The target is methylated-DNA--protein-cysteine methyltransferase, a DNA repair protein from Niabella: MTQYVYKEITSPTGPLRLITDGKHLIGVLWKPFDDAEGLIQDAAHPVLVRTEEQLAAYFAGKRQQFELPLKFIGTDFQKRVWELLLDIPFGQTISYGEMAKRVGDIKTVRAVGGALNKNPIPIIVPCHRVVGSDGKMVGFGGGVANKIYLLDLENPKQQLALW

The starting binder is a nanobody: QLQLVESGGGLVQAGGSMRLSCAASRNIDDDLVYWHRQAPGKQRELVAKIKNEFAVYADSVKGRFTISRDNTKNTVYLQMNSLKVEDTAVYYCAALDLSRFESYWGQGTQVTVSS

Modelled complex:
Amino acid sequence: MTQYVYKEITSPTGPLRLITDGKHLIGVLWKPFDDAEGLIQDAAHPVLVRTEEQLAAYFAGKRQQFELPLKFIGTDFQKRVWELLLDIPFGQTISYGEMAKRVGDIKTVRAVGGALNKNPIPIIVPCHRVVGSDGKMVGFGGGVANKIYLLDLENPKQQLALW
Amino acid sequence: QLQLVESGGGLVQAGGSMRLSCAASRNIDDDLVYWHRQAPGKQRELVAKIKNEFAVYADSVKGRFTISRDNTKNTVYLQMNSLKVEDTAVYYCAALDLSRFESYWGQGTQVTVSS
């Protein structure tokens, strides 16, 4: 039986629940609420402590890349999309159409959007770096405000070039 | 619409301290709030920003400046310690309304650091 272990942390994007299967980070969830059934709280679990430390450094502007053991749970298509997200550098964005091209079929753009919305490890797996071709902030599991916050953190001149 | 009013600027000797205030006309708990500055002949640059209790600082001010907020007063502060002549600038408060994609700027307050 796989035993899922969690801890909750604060963040500028709201409270986050970090989840491991014991060896890998498998989830980062916004708004971790009352329902932790089937999960064991362990604030000292090594995977979760390492994740918390790297997220804290990232939010402080001190870390641009994550070095964490990740495991994706999803369909083959979803996993392909999520793996490709890891190739988008800190401070850069691509369009949904460009992501669909990277998946290998430009006609999959709507399915790509669905997979991005179901990203189980947001922030670390950077679905926020995929934006509309006209710059619209659409489709993000953590909400548009959090997407804007993350993009501002990574490249404030690109998002707040209102100056 | 959001109005931002900076205060607390003025003349200070190098090595001194000063606190700037940015009073907002509405609740800004969910906004991303910044201090920027513009020195003579230079581009405006980020000094610090805050969302909730999370702050990010420009490298040039880390360890010397602290951004903080008092949500009961809709006010954001910039505590500036160990001031240098290079910190001389007009300091601007700005806020990004994350739900509307709208930014707002104060009029700025002059900080002059003399040697």
């Amino acid at each position: 039986m796989t035993q899922y272990v969690y801890k909750e942390i604060t963040s500028p994007t709201g409270p986050l629940r970090l989840i491991t299967d014991g060896k890998h980070l498998i989830g980062v969830l916004w708004k971790p609420f009352d329902d932790a059934e089937g999960l064991i709280q362990d604030a000292a679990h090594p995977v979760l402590v390492r994740t918390e430390e790297q997220l804290a450094a990232y939010f402080a502007g001190k870390r641009q890349q994550f070095e964490l053991p990740l495991k994706f749970i999803g369909t083959d298509f979803q996993k392909r999309v999520w793996e490709l997200l890891l190739d988008i550098p800190f401070g850069q964005t691509i369009s949904y159409g460009e992501m669909a091209k990277r998946v290998g079929d430009i006609k999959t753009v709507r399915a790509v959007g669905g997979a991005l919305n179901k990203n189980p490890i947001p922030i670390i797996v950077p679905c926020h770096r995929v934006v509309g071709s006209d710059g619209k902030m659409v489709g993000f599991g953590g909400g548009v405000a959090n997407k804007i916050y993350l993009l501002d953190l990574e490249n404030p001149k690109q998002q707040l070039a209102l100056w | 619409q959001l109005q931002l009013v900076e205060s607390g600027g003025g003349l200070v000797q190098a090595g001194g301290s000063m606190r700037l205030s940015c009073a907002a006309s509405r609740n800004i708990d969910d906004d991303l709030v910044y201090w920027h500055r513009q020195a003579p002949g230079k581009q405006r640059e980020l000094v610090a920003k805050i969302k909730n209790e999370f702050a990010v600082y420009a490298d040039s001010v880390k360890g010397r400046f602290t951004i903080s907020r008092d949500n009961t007063k809709n006010t954001v502060y910039l505590q500036m310690n160990s001031l240098k002549v290079e910190d001389t600038a007009v300091y601007y408060c700005a806020a990004l309304d994350l739900s509307r994609f709208e930014s707002y700027w104060g009029q700025g307050t002059q900080v002059t650091v003399s040697s």

The site includes the target's T10–P12 loop, a patch around F59 and A60, a helix carrying A145, I148, Y149 and D152, and the tail ending in W163. Numbering is sequential along each chain and follows no antibody scheme.

Every structure here is computed, and all statements about binding are inferred from those models, with nothing measured. Each mutant is compared with the parent, the best design up to that point.

## Mutant 1: F101I

Problem: In the binder's CDR3, F101 rests against target I148. What happens when F101I replaces the ring with a smaller, branched side chain?

Solution: The edit is a predicted gain and is carried forward. The new isoleucine still meets target I148. An aliphatic group may fit there more comfortably, though the unchanged contact does not explain the gain.

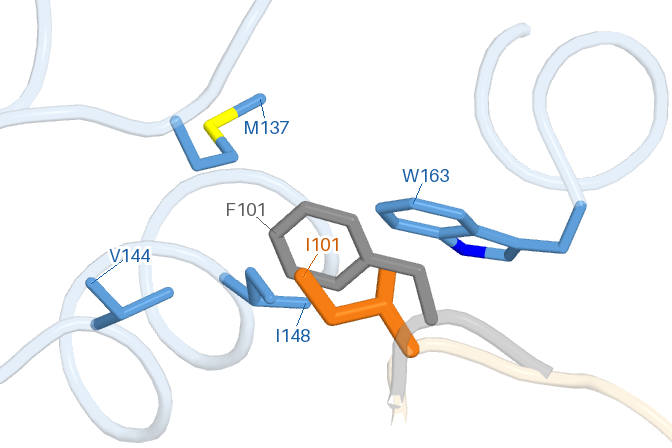
F101I, with the old side chain gray, the new one orange, and target M137, V144, I148 and W163 blue. Throughout, dashed lines are the polar contacts of just the one model drawn; some don't hold up in repeat predictions, and the text doesn't count them.

## Mutant 2: K51I

Problem: The binder's K51, in CDR2, hydrogen-bonds to the backbone of target P12 and lies against target Y149. How does a nonpolar isoleucine fare here?

Solution: K51I is predicted to bind much more weakly, so the parent stays. The mutant has no reliable modelled placement. Isoleucine lacks both lysine's reach and its amino tip, which probably matter together.

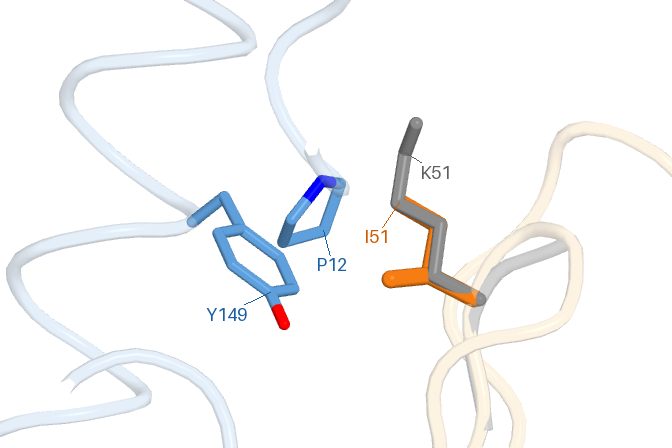
K51I laid onto the parent's pose, beside target P12 and Y149.

## Mutant 3: K51W

Problem: K51W puts a large aromatic group where the same lysine spans target P12 and Y149. What does this do to predicted affinity?

Solution: It is expected to reduce affinity sharply and is dropped. No dependable complex emerges. Tryptophan can donate a hydrogen bond, but its rigid bulk may be unable to follow lysine's path.

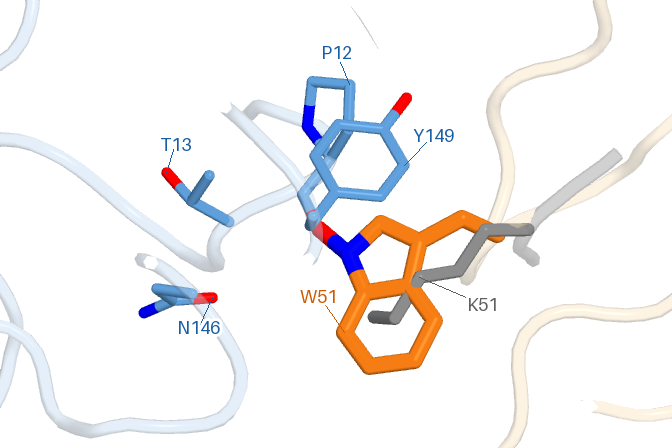
K51W among target P12, T13, N146 and Y149.

## Mutant 4: K51F

Problem: K51F offers a smaller ring in place of the lysine touching target P12 and Y149. Is phenylalanine a better neighbor for that tyrosine?

Solution: The edit is computed to be strongly unfavorable, and lysine remains. With the binding geometry uncertain, no new contacts can be assigned. Ring packing apparently cannot replace a slender, charged side chain.

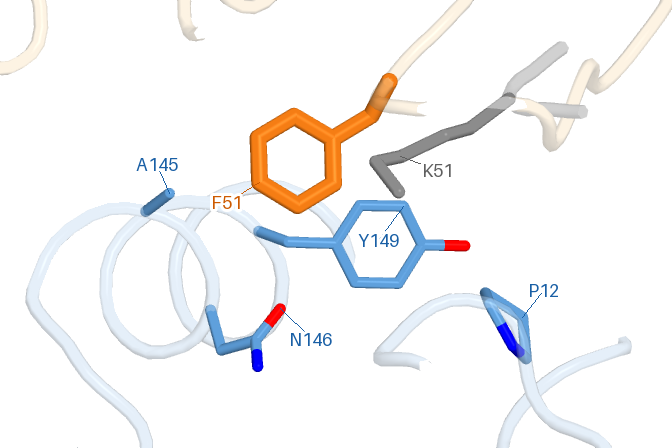
K51F with target P12, A145, N146 and Y149.

## Mutant 5: L32H

Problem: In the binder's CDR1, L32 sits against Y149 and D152 on the target helix. What follows when L32H brings in a polar ring?

Solution: A large predicted loss follows, leaving the parent unchanged. The model cannot place this mutant with confidence. Histidine could in principle hydrogen-bond to either neighbor, but leucine's nonpolar packing seems more valuable.

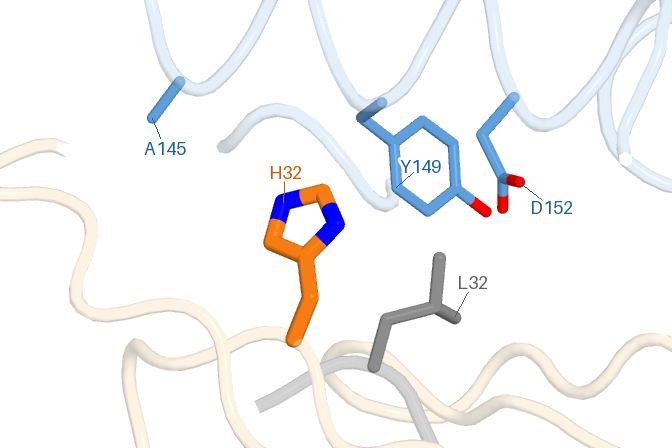
L32H near target A145, Y149 and D152.

## Mutant 6: L32K

Problem: L32K puts a positive charge where leucine touches target Y149 and the acidic D152. How does that trade work out?

Solution: Much weaker binding is predicted, and leucine is retained. No trustworthy pose supports a new salt bridge. The binder's K49 already pairs with target D152, so another charge may add little while spoiling the packing.

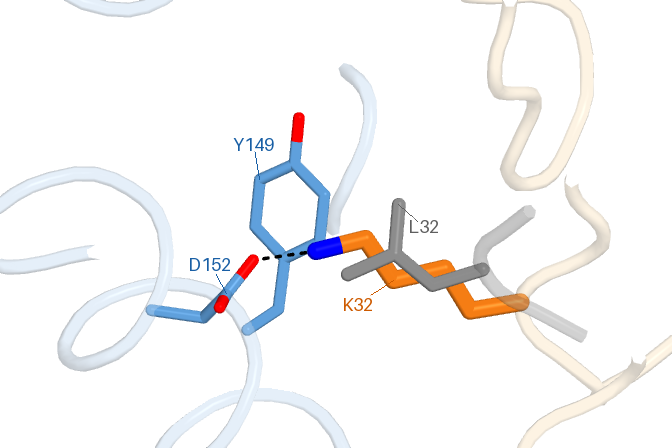
L32K beside target Y149 and D152.

## Mutant 7: A55P

Problem: The binder's A55, in CDR2, makes no consistent contact with the target. What is the effect of A55P, which restricts the backbone?

Solution: This edit is expected to enhance affinity and joins the parent. Proline only grazes target F59 and A60, while the binder's K51 gains packing against target P12. A plausible reading is that proline steadies CDR2 in a shape that presents its neighbors well.

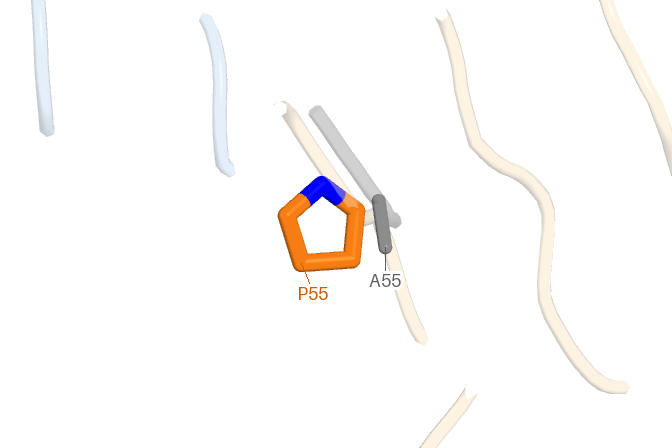
A55P, with no target residue close enough to be drawn.

## Mutant 8: V56T

Problem: Next along the binder's CDR2, V56 contacts target A60. V56T keeps the branched shape but swaps a methyl for a hydroxyl. Does it matter?

Solution: The predicted loss is large, so valine stays. The mutant finds no convincing binding position. Alanine's methyl offers no hydrogen-bond partner, so burying a hydroxyl against it is probably costly.

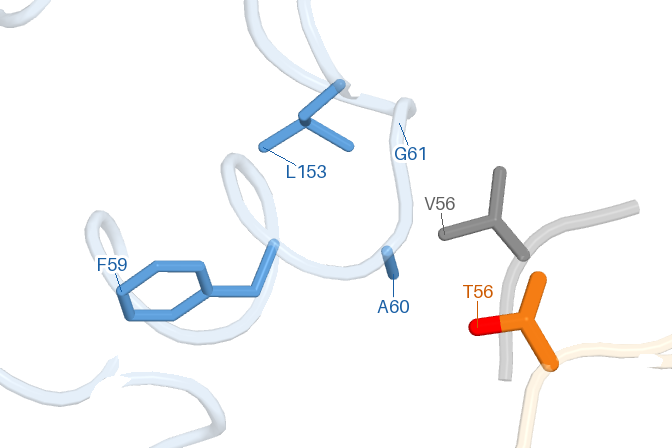
V56T with target F59, A60, G61 and L153.

## Mutant 9: F54V

Problem: The ring of the binder's F54, also in CDR2, lies across target T10, S11 and P12. How does the smaller, still hydrophobic F54V compare?

Solution: It is computed to be highly unfavorable and is set aside. The modelled arrangement is too uncertain to interpret. Valine is likely too short to cover the stretch of loop that a flat ring spans.

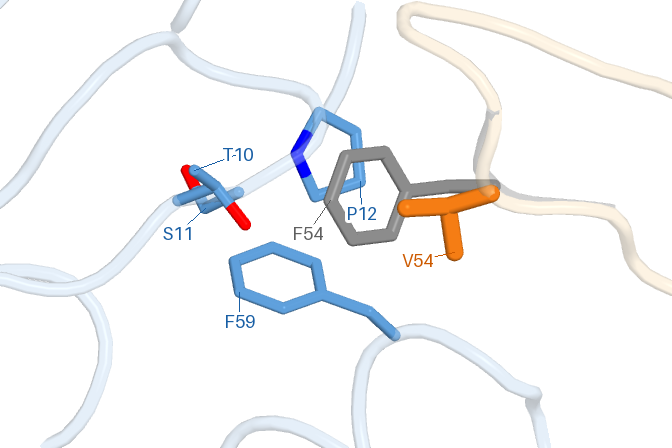
F54V with target T10, S11, P12 and F59.

## Mutant 10: S99E

Problem: In the binder's CDR3, S99 has no lasting target contact. What comes of lengthening it and adding a negative charge with S99E?

Solution: The mutant is predicted to bind more tightly and becomes the parent. Glutamate merely brushes target A145, but the binder shifts, bringing its Y34 and framework W105 against target L160. The benefit may come from this repacking of the tail more than from the glutamate's own contact.

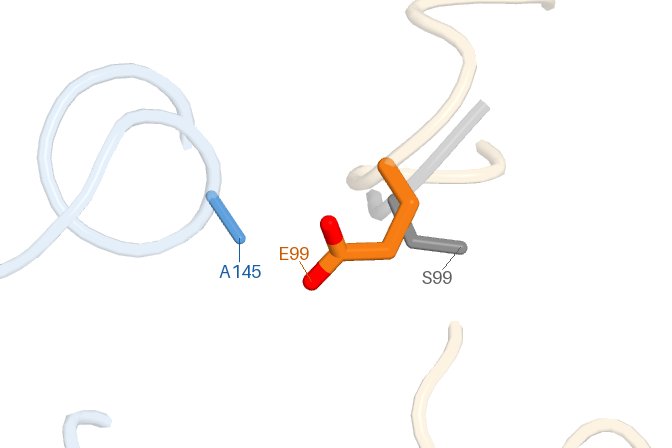
S99E beside target A145.

## Mutant 11: Y34G

Problem: The binder's Y34, in CDR1, hydrogen-bonds to target D152 and presses against both it and target L160. What happens when Y34G removes the side chain?

Solution: Affinity is expected to fall, and tyrosine is kept. The pose moves: glycine scarcely reaches target W163, which now meets the binder's L32, H36 and K49, while binder W105 leaves target L160. These new contacts apparently do not repay the lost hydrogen bond and packing.

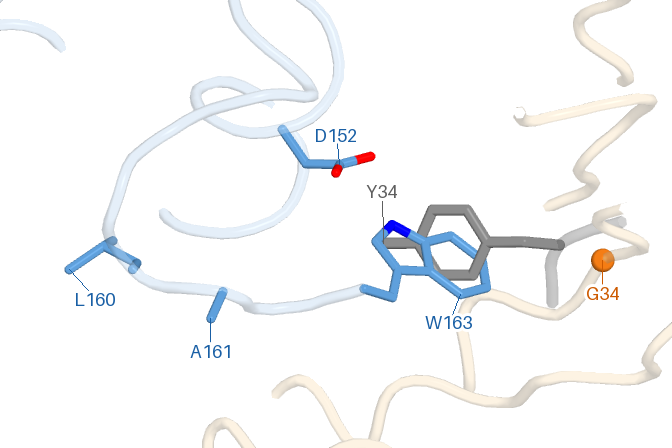
Y34G with target D152, L160, A161 and W163.

## Mutant 12: K49R

Problem: In CDR2, the binder's K49 forms a salt bridge with target D152 and hydrogen-bonds to its backbone. How does K49R, with the same charge on a broader tip, perform?

Solution: It brings a large predicted loss and is not adopted. Arginine keeps both interactions, and it and binder L46 each add a contact with target P156. The contacts do not explain the result, though the larger group may fit with some strain.

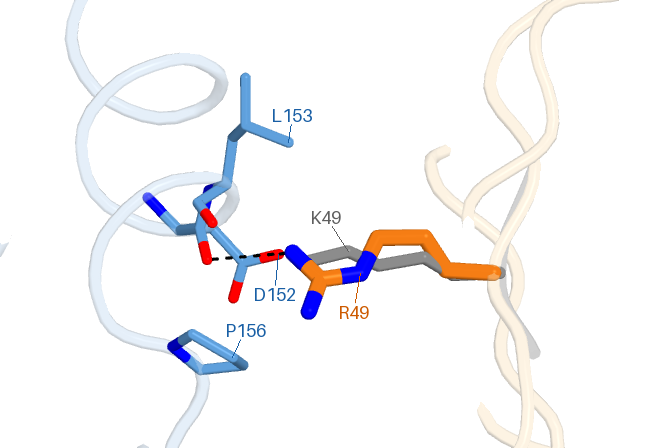
K49R near target D152, L153 and P156.

## Mutant 13: V56L

Problem: V56L enlarges the binder's valine facing target A60 while keeping it nonpolar. What does the extra carbon do?

Solution: Weaker binding is predicted, so the parent stands. Leucine still touches target A60, but across the interface binder L98 loses its contact with target Y149. The added bulk may nudge the binder out of alignment. Together with V56T, this suggests a position that is both compact and nonpolar.

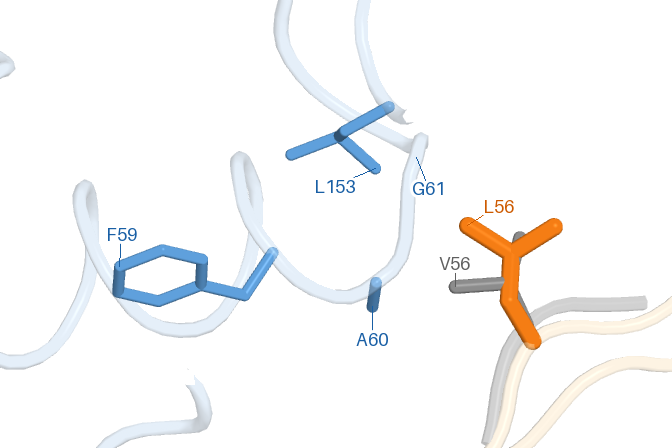
V56L with target F59, A60, G61 and L153.

## Mutant 14: F54H

Problem: F54H keeps a flat ring, now smaller and polar, where the binder's phenylalanine covers target T10, S11 and P12. Does this suit the partly polar loop?

Solution: The edit is expected to reduce affinity greatly and is discarded. No well-defined complex is predicted. Since valine also fares poorly, the loop seems to need both the breadth and the hydrophobicity of phenylalanine.

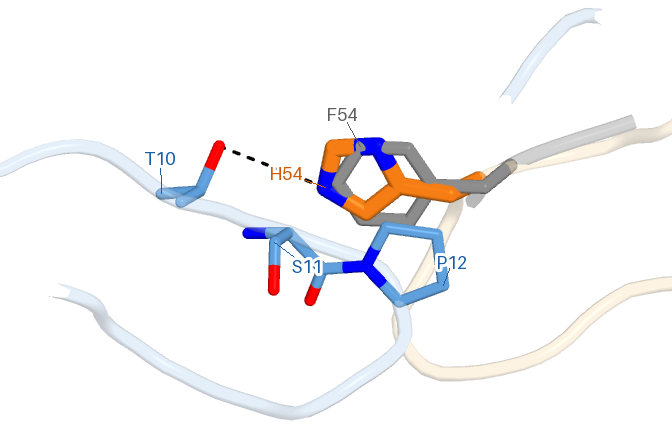
F54H beside target T10, S11 and P12.

## Mutant 15: L96F

Problem: In the parent's CDR3, L96 leans on target W163. What results when L96F offers that tryptophan an aromatic partner?

Solution: The result is a steep predicted loss, and leucine stays. Phenylalanine keeps target W163 and reaches target I148, but the binder's L98 and W105 lose target Y149 and L160, respectively. The ring may act as a wedge, gaining local contact at the expense of packing elsewhere.

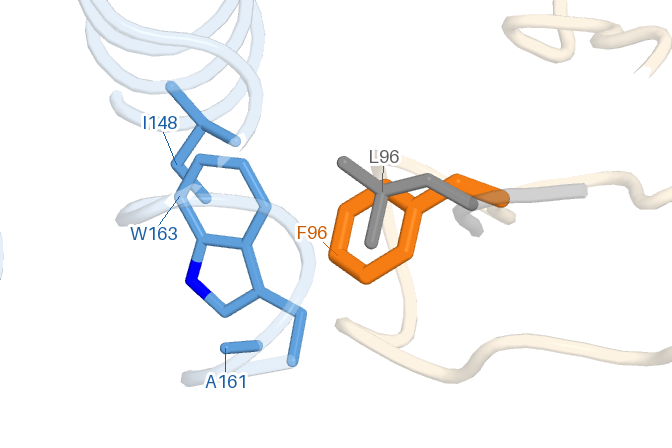
L96F with target I148, A161 and W163.

## Mutant 16: L98Y

Problem: The binder's L98, in CDR3, nestles among A145, I148 and Y149 on the target helix. How does L98Y, with its longer, hydroxyl-tipped ring, compare?

Solution: It is computed to be far less favorable and is not kept. Its position on the target is unresolved. Tyrosine is probably too long and rigid for the space leucine fills.

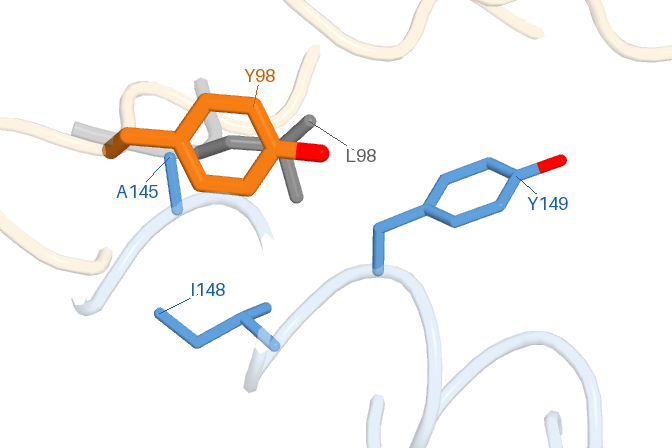
L98Y among target A145, I148 and Y149.

## Mutant 17: K51R

Problem: The binder's K51 now lies against target P12 and Y149 while hydrogen-bonding to the P12 backbone. What happens with K51R, which preserves a long, positive side chain?

Solution: The mutant is predicted to bind far more weakly, so lysine remains. Arginine retains the backbone bond and the contact with target Y149, and adds a hydrogen bond to target N146. Binder N52 also bonds to the target's P12 backbone. However, arginine gives up the packing against that proline, and the binder's L98 and W105 lose target Y149 and L160. All the replacements at this position suggest that lysine's particular shape matters along with its charge.

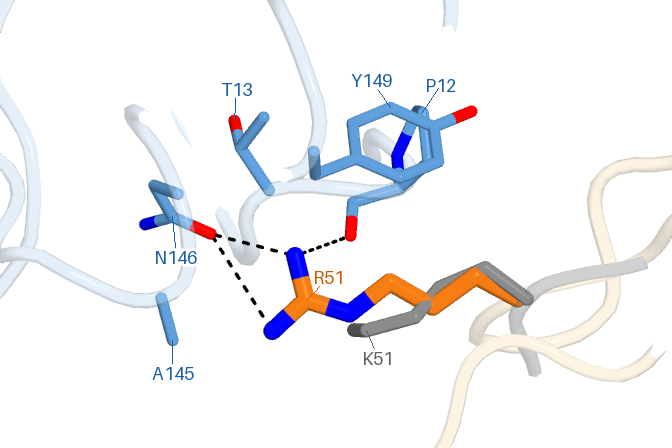
K51R with target P12, T13, A145, N146 and Y149.

## The resulting design

The best design is mutant 10, which carries F101I+A55P+S99E and is predicted to bind far more tightly than the start, with a confidently modelled interface: QLQLVESGGGLVQAGGSMRLSCAASRNIDDDLVYWHRQAPGKQRELVAKIKNEFPVYADSVKGRFTISRDNTKNTVYLQMNSLKVEDTAVYYCAALDLERIESYWGQGTQVTVSS

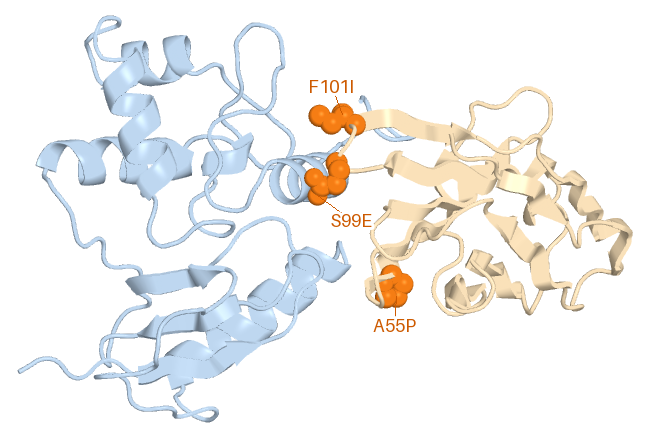
The whole final complex, with the target pale blue, the binder pale orange and the side chains of F101I+A55P+S99E as orange spheres.

## What this target wants

The predictions favor precisely sized polar anchors on the binder: lysine at 49 and tyrosine at 34 for target D152, and lysine at 51 for the backbone of target P12.

Around these, they favor closely fitted nonpolar side chains. The binder's F54 covers the target's T10–P12 loop, and its compact V56 meets target A60. Its aliphatic L32, L98 and I101 line the target helix. At the tail, binder L96 and I101 hold target W163, while binder Y34, A94, S103 and W105 surround target L160. At the rim, proline at binder position 55 and glutamate at 99 are favored despite little direct contact.

The predictions argue against putting polar groups at binder positions 32, 54 and 56, shrinking the rings at 34 and 54, enlarging 56, 96 or 98, and exchanging either anchoring lysine for arginine. On this surface, they favor preserving the fit of the whole interface over adding a local contact.